Biochemist: The target is a BIG2 domain-containing protein from Bacillaceae, and the binder is an antibody Fv.

Target sequence: MLSEEYAMLEVGESKIIQAQLKSDWVENDAKFIWESKDQENLTITPMDDSSITIKAIKPGVTHIQVKEQLSGKTKEMKIRVVEK

Starting design: VH: QVQLVQSGAEVKKPGSSVKVSCKASGGTFKNSIVSWVRQAPGQGLEWMGWILPITDMTNYAQKFQGRVIITADESSNTAYMELNSLKSEDTAVYYCAKPDTGRSGYKSTPRLYKSDIWGQGTMVTVSS VL: DIVLTQTPLSLPVSLGDQASISCRSSQSFLNSFGSKYLHWYLQKPGQSPKLLIYKVSNRASGVPDRFSGSGSGTDFTLKISRVEAEDLGVYFCSQTHVKTPTTFGAGTKLELK

In silico complex, binder last:
Amino acid sequence: MLSEEYAMLEVGESKIIQAQLKSDWVENDAKFIWESKDQENLTITPMDDSSITIKAIKPGVTHIQVKEQLSGKTKEMKIRVVEK
Amino acid sequence: QVQLVQSGAEVKKPGSSVKVSCKASGGTFKNSIVSWVRQAPGQGLEWMGWILPITDMTNYAQKFQGRVIITADESSNTAYMELNSLKSEDTAVYYCAKPDTGRSGYKSTPRLYKSDIWGQGTMVTVSS
Amino acid sequence: DIVLTQTPLSLPVSLGDQASISCRSSQSFLNSFGSKYLHWYLQKPGQSPKLLIYKVSNRASGVPDRFSGSGSGTDFTLKISRVEAEDLGVYFCSQTHVKTPTTFGAGTKLELK
């Protein structure tokens, strides 16, 4: 579902995160639901149906979660934010 | 009901720069991608780049990398496209465009994948 | 970059005809590029482009159901079941992707015979 399990960002840095199904037999209308576990520390902006931009706001460790809507399967990605 | 209103036509000399503005009225675009697309007379559409104003992240077409600067001023709901080192082949109508993100589901609405709302276009003429 | 090749470049029709416009992408969805984010725009003379179809087959708000889009892989088609005078103009296919440049096809001019 996610190609990465961990990312490190400096405060103010943005990064594009992409999801895709590991099997392409259900690939066409897959929908993903994204959540930041600490929205004040790490913000999410949806870019397309399978991608977001995250922006690091405050130092610390937090997570984002992605859920594939049809299967209900979830995956988390750990985000470390450091001072510049 | 969001409208994109662009700055007026410009006539420029080769080697100079132009900065076209694109103001959103009837809403804000800081959470929307703003794309810039140009069209030379009698020609097709050519994508130049986009900005996501809330993050200031930009993406430029390779053809314009190093010559184009796309910026946004969130306080004025205005995006800008600056094209430097102008050449005669830069004569074109320049458009800004954005998705219609609507009110409902705004936080989860994709920002990139289609352009619903287009500015009226700005003619830039580059001539000696 | 993803190249979109439209055919034909000019499509003369009579009102009431069925029209079909092809768009072929240089890369498929299976290569992790955004071929499923393929869109169709109409530009009428003197106007800005207007979105007709997004994500291959979804009609934009206010677009009549005589417009339909289809396709998969690298081959995509816009069809107009019965051409009306308001449909005349230049049709562009476009693809968007979060990490690769947006591109447009060269356009297909739908015009009266």

How does this design sit on the target?

Structural biologist: None of these antibodies has been made or assayed, so structures and outcomes alike are computed. Numbering is sequential along each chain.

Target Met47 lies at the centre, surrounded by heavy Ile33, Trp50, Leu52 and Leu112 and light Val98. Heavy Arg111 and Leu112 hydrogen-bond to it, backbone to backbone. Heavy Met57 covers target Ser14, Lys15, Ile16 and Thr53. Light Tyr37 rests against target Asp48 and Asp49, and light Lys55 forms a salt bridge with the latter. This is our first baseline.

Biochemist: What happens with heavy Ile33 to Thr and heavy Ser108 to His?

Structural biologist: The pair is predicted to be tolerated, with no real gain, so the baseline stays. The smaller heavy Thr33 only grazes target Met47. Heavy Ser108 has just a faint contact with target Pro46, whereas histidine leans on target Ile33. The loss and gain may offset each other.

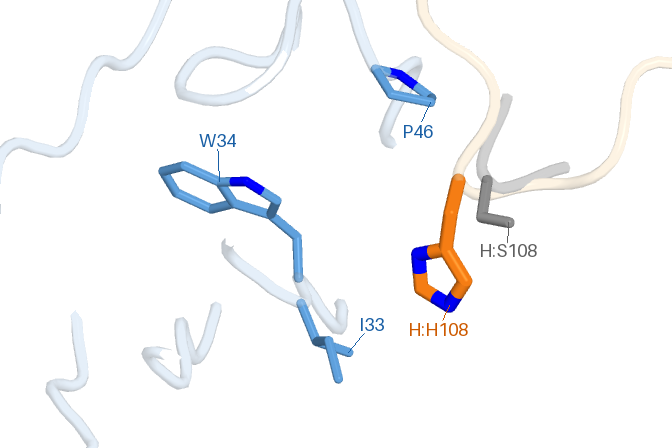
Heavy Ser108 to His near target Ile33, Trp34 and Pro46, with the old side chain gray, the new one orange and target residues blue. The close-ups each come from a single predicted structure, whose polar contacts are dashed; the description keeps to bonds found in a majority of the models.

Biochemist: And heavy Pro99 to Arg with heavy Tyr106 to Asn?

Structural biologist: Predicted affinity is higher, and this mutant becomes the baseline. Neither old residue holds a steady contact. Now heavy Arg99 hydrogen-bonds to the backbone of target Met47, while heavy Asn106 pairs backbones with target Ser36 and touches target Gln39.

The pose shifts. Heavy Arg111 and Leu112 lose their bonds to target Met47, but heavy Ser104 bonds to target Thr45, and heavy Gly105 and Ser108 pair backbones with target Ile44 and Trp34. Heavy CDR3 seems to profit from reaching exposed backbone on the target's strands.

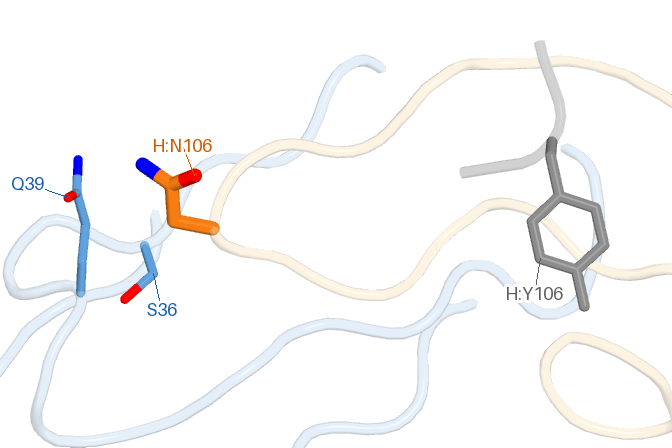
Heavy Tyr106 to Asn by target Ser36 and Gln39, with the old binder laid onto the new pose.

Biochemist: What about heavy Met57 to Arg and heavy Arg99 to Gln?

Structural biologist: They are predicted to be severely damaging and are dropped. The mutant cannot be placed reliably, so its contacts are unknown. A charge may fit poorly where methionine covers target Ile16, and glutamine may be too short to reach the backbone of target Met47.

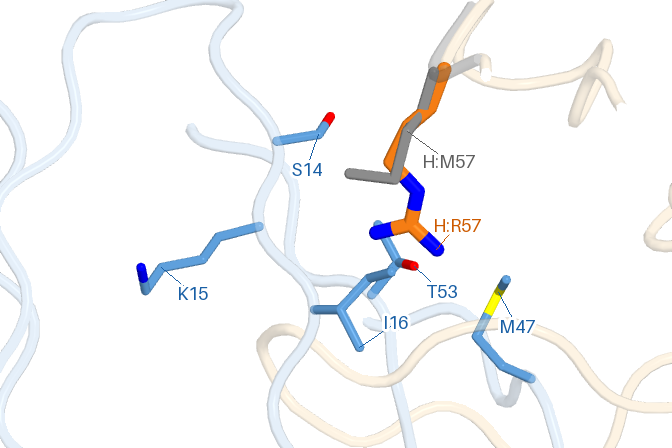
Heavy Met57 to Arg, laid onto the earlier pose, near target Ser14, Lys15, Ile16 and Thr53.

Biochemist: How do heavy Ile54 to Leu, heavy Ser108 to Asn and light Tyr37 to Phe fare?

Structural biologist: By the model, this mutant is far less likely to bind. In the baseline, which stands, heavy Ile54 skims target Thr45 and Lys55, heavy Ser108 bonds to target Trp34, and light Tyr37 lies against target Asp48. With no trustworthy new pose, I cannot say which of these modest changes matters.

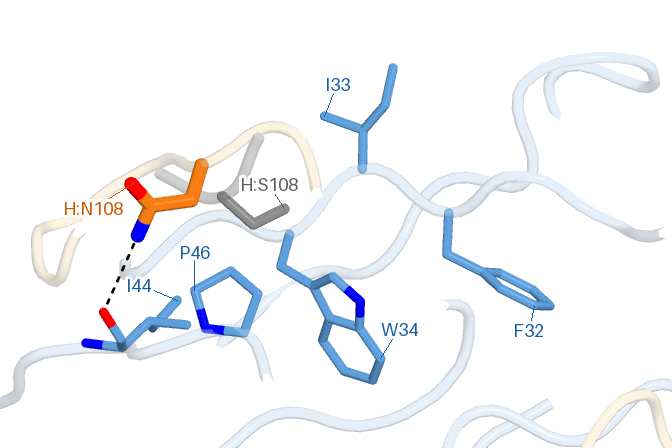
Heavy Ser108 to Asn near target Trp34, Ile44 and Pro46.

Biochemist: Take light Phe33 to Lys with light Lys55 to Phe.

Structural biologist: Predicted affinity is much lower, so neither is kept. Light Phe33 spreads over target Met1, Leu2, Ser3, Gln18 and Gln20, whereas lysine scarcely reaches Gln20. Light Phe55 still meets target Asp49 but cannot form the salt bridge. Leaving that charge unpaired may be costly, even though light Tyr37 gains hydrogen bonds to target Asp49 and Ser50.

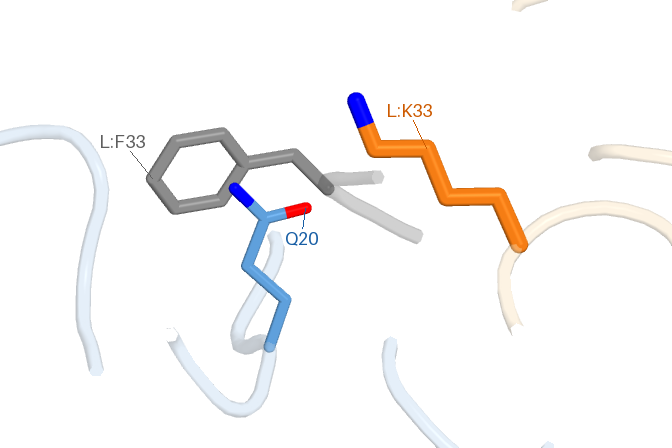
Light Phe33 to Lys by target Gln20, with the old binder laid onto the new pose.

Biochemist: And light Leu30 to Trp with light Phe33 to Gln?

Structural biologist: Predicted affinity is about the same, and the baseline holds. Light position 30 loses its contact with target Glu27, and light Gln33 merely brushes target Gln18. The phenylalanine's broad contact looks dispensable, which casts suspicion on the lost salt bridge in the previous mutant.

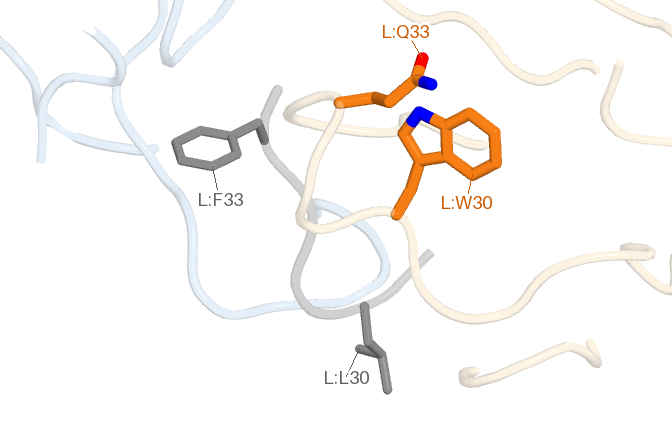
Light Phe33 to Gln and Leu30 to Trp, with the old binder laid onto the new pose and no target residue near enough to draw.

Biochemist: What comes of heavy Gly105 to Asp and light Lys99 to Arg?

Structural biologist: The pair is predicted to diminish binding and is set aside. Light Lys99 rests on target Ile16 and Gln18, and arginine hydrogen-bonds to both. However, heavy Asp105 loses glycine's backbone bond to target Ile44, and neighbouring bonds to target Thr45, Ser36 and Trp34 go too. The loop may need glycine's flexibility or small size.

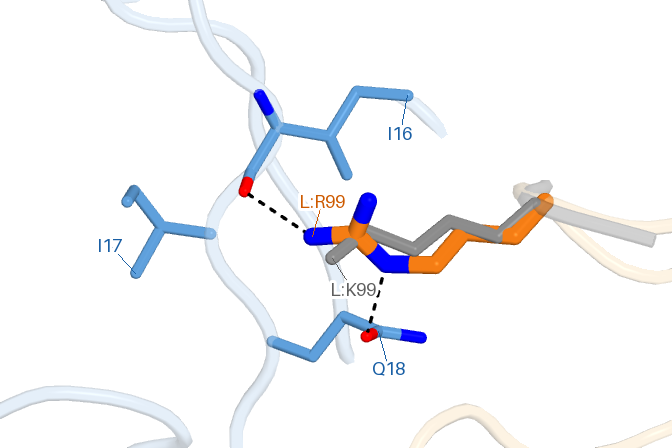
Light Lys99 to Arg beside target Ile16, Ile17 and Gln18.

Biochemist: How about light Ser32 to Asn and light Phe33 to Met?

Structural biologist: These are predicted to be tolerated, without displacing the baseline. Light position 32 gives up its backbone hydrogen bond to target Gln20, and methionine only skims target Gln18 and Gln20. Again, this edge of the interface seems to contribute little.

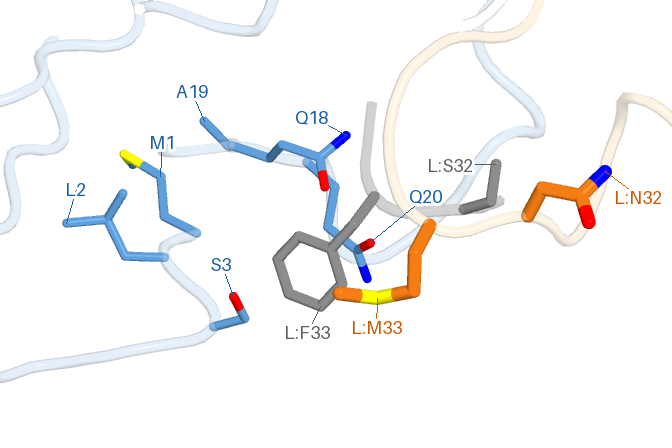
Light Phe33 to Met and Ser32 to Asn near target Met1, Leu2, Ser3, Gln18 and Gln20.

Biochemist: And heavy Ser104 to Asp with light Gly34 to Asn?

Structural biologist: Predicted affinity is lower, so the baseline remains. Heavy Asp104 loses serine's hydrogen bond to target Thr45, and nearby bonds to the backbone of target Ile44 and Trp34 disappear. Light Asn34 loses glycine's faint contacts with target Gln18, Ala19 and Ser50. A loosened heavy CDR3 is a plausible cause, though neither mutation is seen alone.

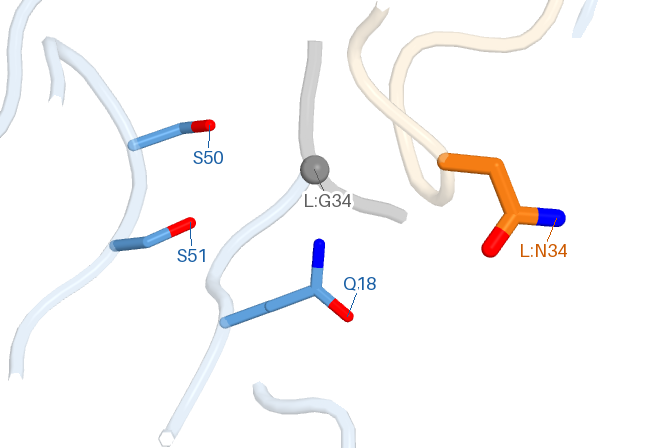
Light Gly34 to Asn near target Gln18, Ser50 and Ser51.

Biochemist: What do heavy Gly105 to Phe and light Phe33 to Asn do?

Structural biologist: They are predicted to be damaging and are not carried forward. The pose shifts, and light Asn33 trades the ring's contacts for hydrogen bonds to target Asp29 and Ala30. Heavy Phe105 no longer pairs with target Ile44, and its neighbours release target Thr45 and Ser36. As with aspartate, a side chain at heavy 105 appears to unseat the loop.

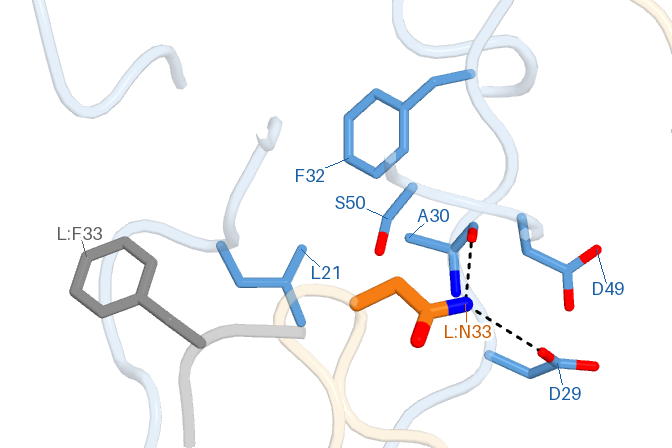
Light Phe33 to Asn near target Asp29, Ala30 and Ser50, with the old binder laid onto the new pose.

Biochemist: Consider heavy Gly102 to Tyr and heavy Tyr113 to Ala.

Structural biologist: This mutant is less likely to bind, by the model, and is dropped. Like the glycine, heavy Tyr102 hardly reaches target Pro46, and heavy Ala113 loses a marginal contact with target Asp48. The effect may be indirect: heavy Thr101 and Pro110 gain packing, but the loop loses hydrogen bonds to target Thr45, Ile44 and Trp34.

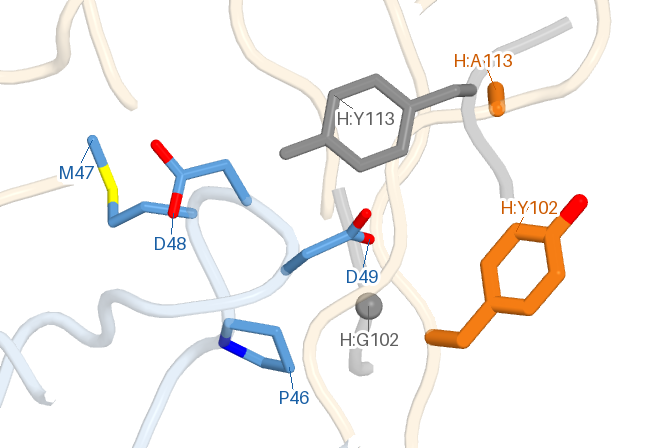
Heavy Gly102 to Tyr and Tyr113 to Ala near target Pro46, Met47, Asp48 and Asp49.

Biochemist: What of heavy Trp50 to Ile, heavy Ile54 to Glu and light Tyr37 to Lys?

Structural biologist: Together they are predicted to diminish binding, leaving the baseline in place. Light Lys37 replaces tyrosine's packing with salt bridges to target Asp48 and Asp49, and heavy position 54 stays peripheral. Heavy Ile50 loses tryptophan's hold on target Ile16 and Met47. The new charge pairs may not repay that lost hydrophobic cover.

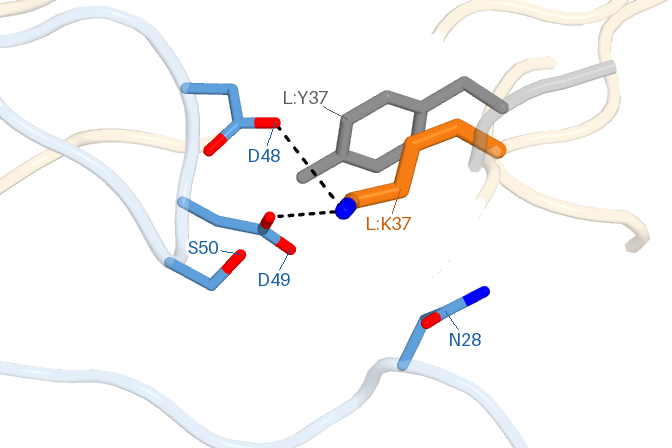
Light Tyr37 to Lys near target Asp48, Asp49 and Ser50.

Biochemist: And heavy Thr55 to Asp, heavy Thr109 to Glu and heavy Arg111 to Val?

Structural biologist: The combination is predicted to be advantageous, and all three enter the baseline. Heavy Thr55 leans on target Lys55, whereas aspartate touches target Ser14 and hydrogen-bonds to target Thr53. Heavy position 109 grazes target Pro46 either way. Heavy Arg111 has no stable contact in this pose, but valine settles on target Pro46, Met47 and Asp48. A compact nonpolar group plausibly suits the proline and methionine, although the credit cannot be divided.

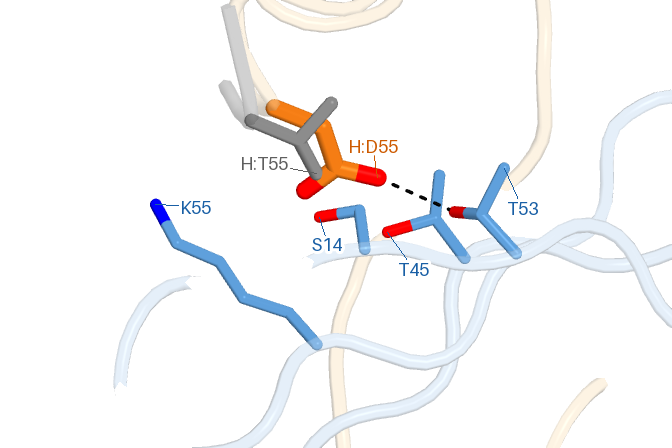
Heavy Thr55 to Asp near target Ser14, Thr45, Thr53 and Lys55.

Biochemist: How does heavy Met57 to Phe with heavy Arg103 to Lys compare?

Structural biologist: Predicted affinity is essentially unchanged, as is the baseline. Phenylalanine keeps methionine's contacts with target Ser14, Ile16 and Thr53 but not Lys15. Heavy position 103 remains at the fringe of target Ile44 and Pro46. Heavy Leu52 regains packing on target Thr45 and Met47 while heavy Asp55 loses its bond to target Thr53, perhaps an even trade.

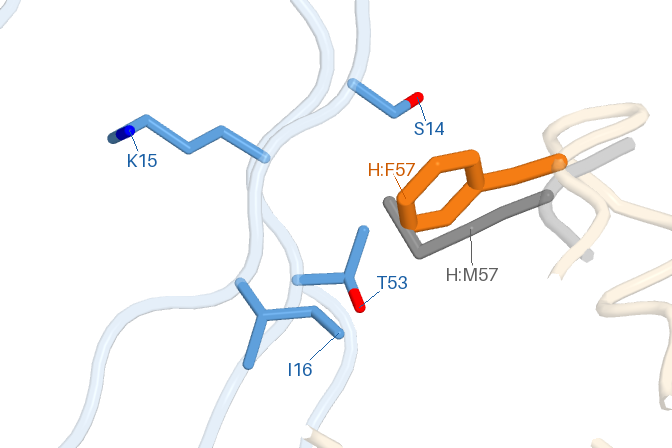
Heavy Met57 to Phe beside target Ser14, Lys15, Ile16 and Thr53.

Biochemist: What about heavy Glu109 to Val and light Tyr37 to Ala?

Structural biologist: Predicted affinity is lower, and neither is retained. Heavy position 109 still only skims target Pro46. Light Tyr37 covers target Asp48 and hydrogen-bonds to the backbone of target Asp49, and alanine does neither. The pose shifts, with heavy Trp50 leaving target Ile16, so the tyrosine may help set the antibody's orientation.

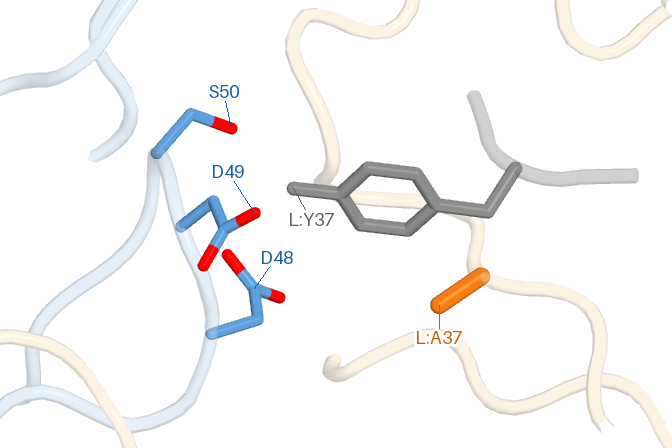
Light Tyr37 to Ala near target Asp48, Asp49 and Ser50.

Biochemist: And heavy Met57 to Phe with heavy Ser108 to Val?

Structural biologist: This pair is predicted to boost binding and joins the baseline. Heavy Phe57 again covers target Ser14, Ile16 and Thr53. Heavy Val108 gives up serine's side-chain hydrogen bond to target Trp34 but keeps the backbone pairing, and its packing extends from target Trp34 and Pro46 to Ile44. Since Phe57 brings no gain alongside heavy Lys103, valine's fit to this hydrophobic patch is the likelier explanation, though it is not isolated.

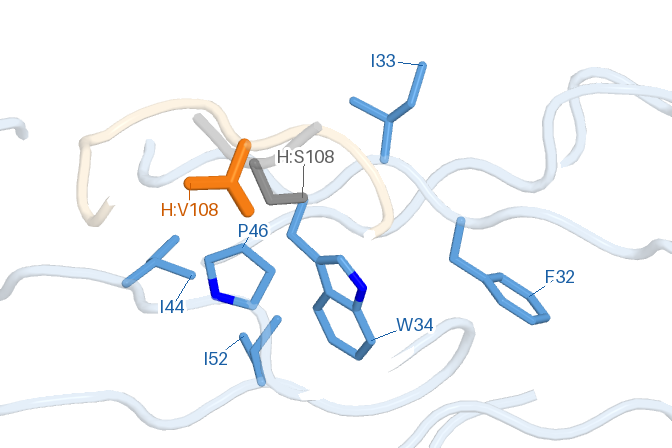
Heavy Ser108 to Val near target Trp34, Ile44 and Pro46.

Biochemist: What happens with heavy Trp50 to Glu and heavy Leu112 to His?

Structural biologist: They are predicted to be highly damaging, so the baseline stands. No dependable pose emerges. Heavy Leu112 has no lasting contact in the baseline, whereas heavy Trp50 covers target Ile16 and Met47. A carboxylate probably suits that nonpolar surface poorly, and both mutants lacking this tryptophan fall behind.

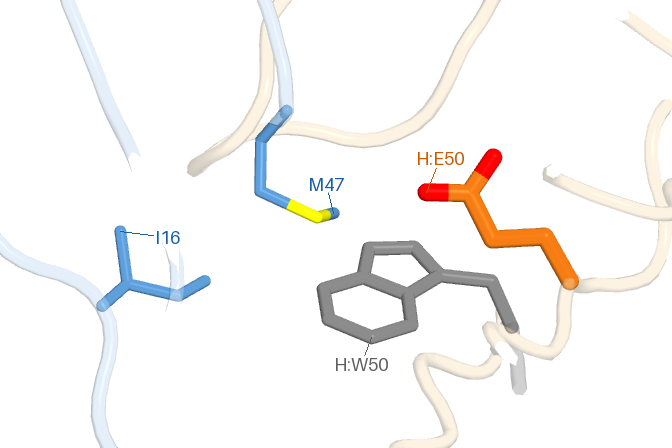
Heavy Trp50 to Glu beside target Ile16 and Met47.

Biochemist: Which design comes out best overall?

Structural biologist: The one carrying heavy Thr55 to Asp, Met57 to Phe, Pro99 to Arg, Tyr106 to Asn, Ser108 to Val, Thr109 to Glu and Arg111 to Val, with the light chain unchanged. Its predicted affinity is far higher than the starting design's, and its modelled interface is moderately confident.

Final design: VH: QVQLVQSGAEVKKPGSSVKVSCKASGGTFKNSIVSWVRQAPGQGLEWMGWILPIDDFTNYAQKFQGRVIITADESSNTAYMELNSLKSEDTAVYYCAKRDTGRSGNKVEPVLYKSDIWGQGTMVTVSS VL: DIVLTQTPLSLPVSLGDQASISCRSSQSFLNSFGSKYLHWYLQKPGQSPKLLIYKVSNRASGVPDRFSGSGSGTDFTLKISRVEAEDLGVYFCSQTHVKTPTTFGAGTKLELK

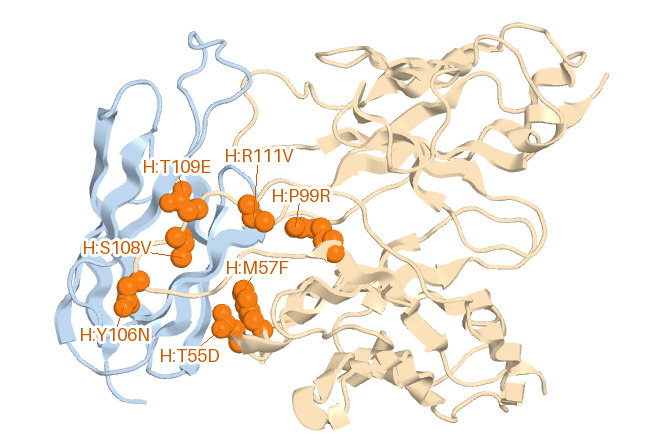
The whole final complex, with the target pale blue, the binder pale orange and side chains that differ from the start as orange spheres.

Biochemist: So what does this target want from a binder?

Structural biologist: The predictions favor three features, each inferred from mutations made in combination. The first is hydrophobic cover around target Ile16, Pro46 and Met47: a large aromatic at heavy 50, methionine or phenylalanine at heavy 57, and a compact valine at heavy 111.

The second is a heavy CDR3 that hydrogen-bonds along the target's backbone at Trp34, Ser36, Ile44, Pro46 and Met47. That arrangement goes with heavy Arg99 and Asn106, glycines at heavy 102 and 105, heavy Ser104 for target Thr45, and a small hydrophobic residue at heavy 108.

The third is a pair of partners for target Asp48 and Asp49, namely tyrosine at light 37 and a positive lysine at light 55.

Light 30, 32 and 33 appear more forgiving. The predictions argue against replacing heavy Trp50, removing the salt bridge from light Lys55, or adding bulk or acidic groups at heavy 102, 104 and 105. Extra polar contacts elsewhere do not rescue the mutants that disturb these features.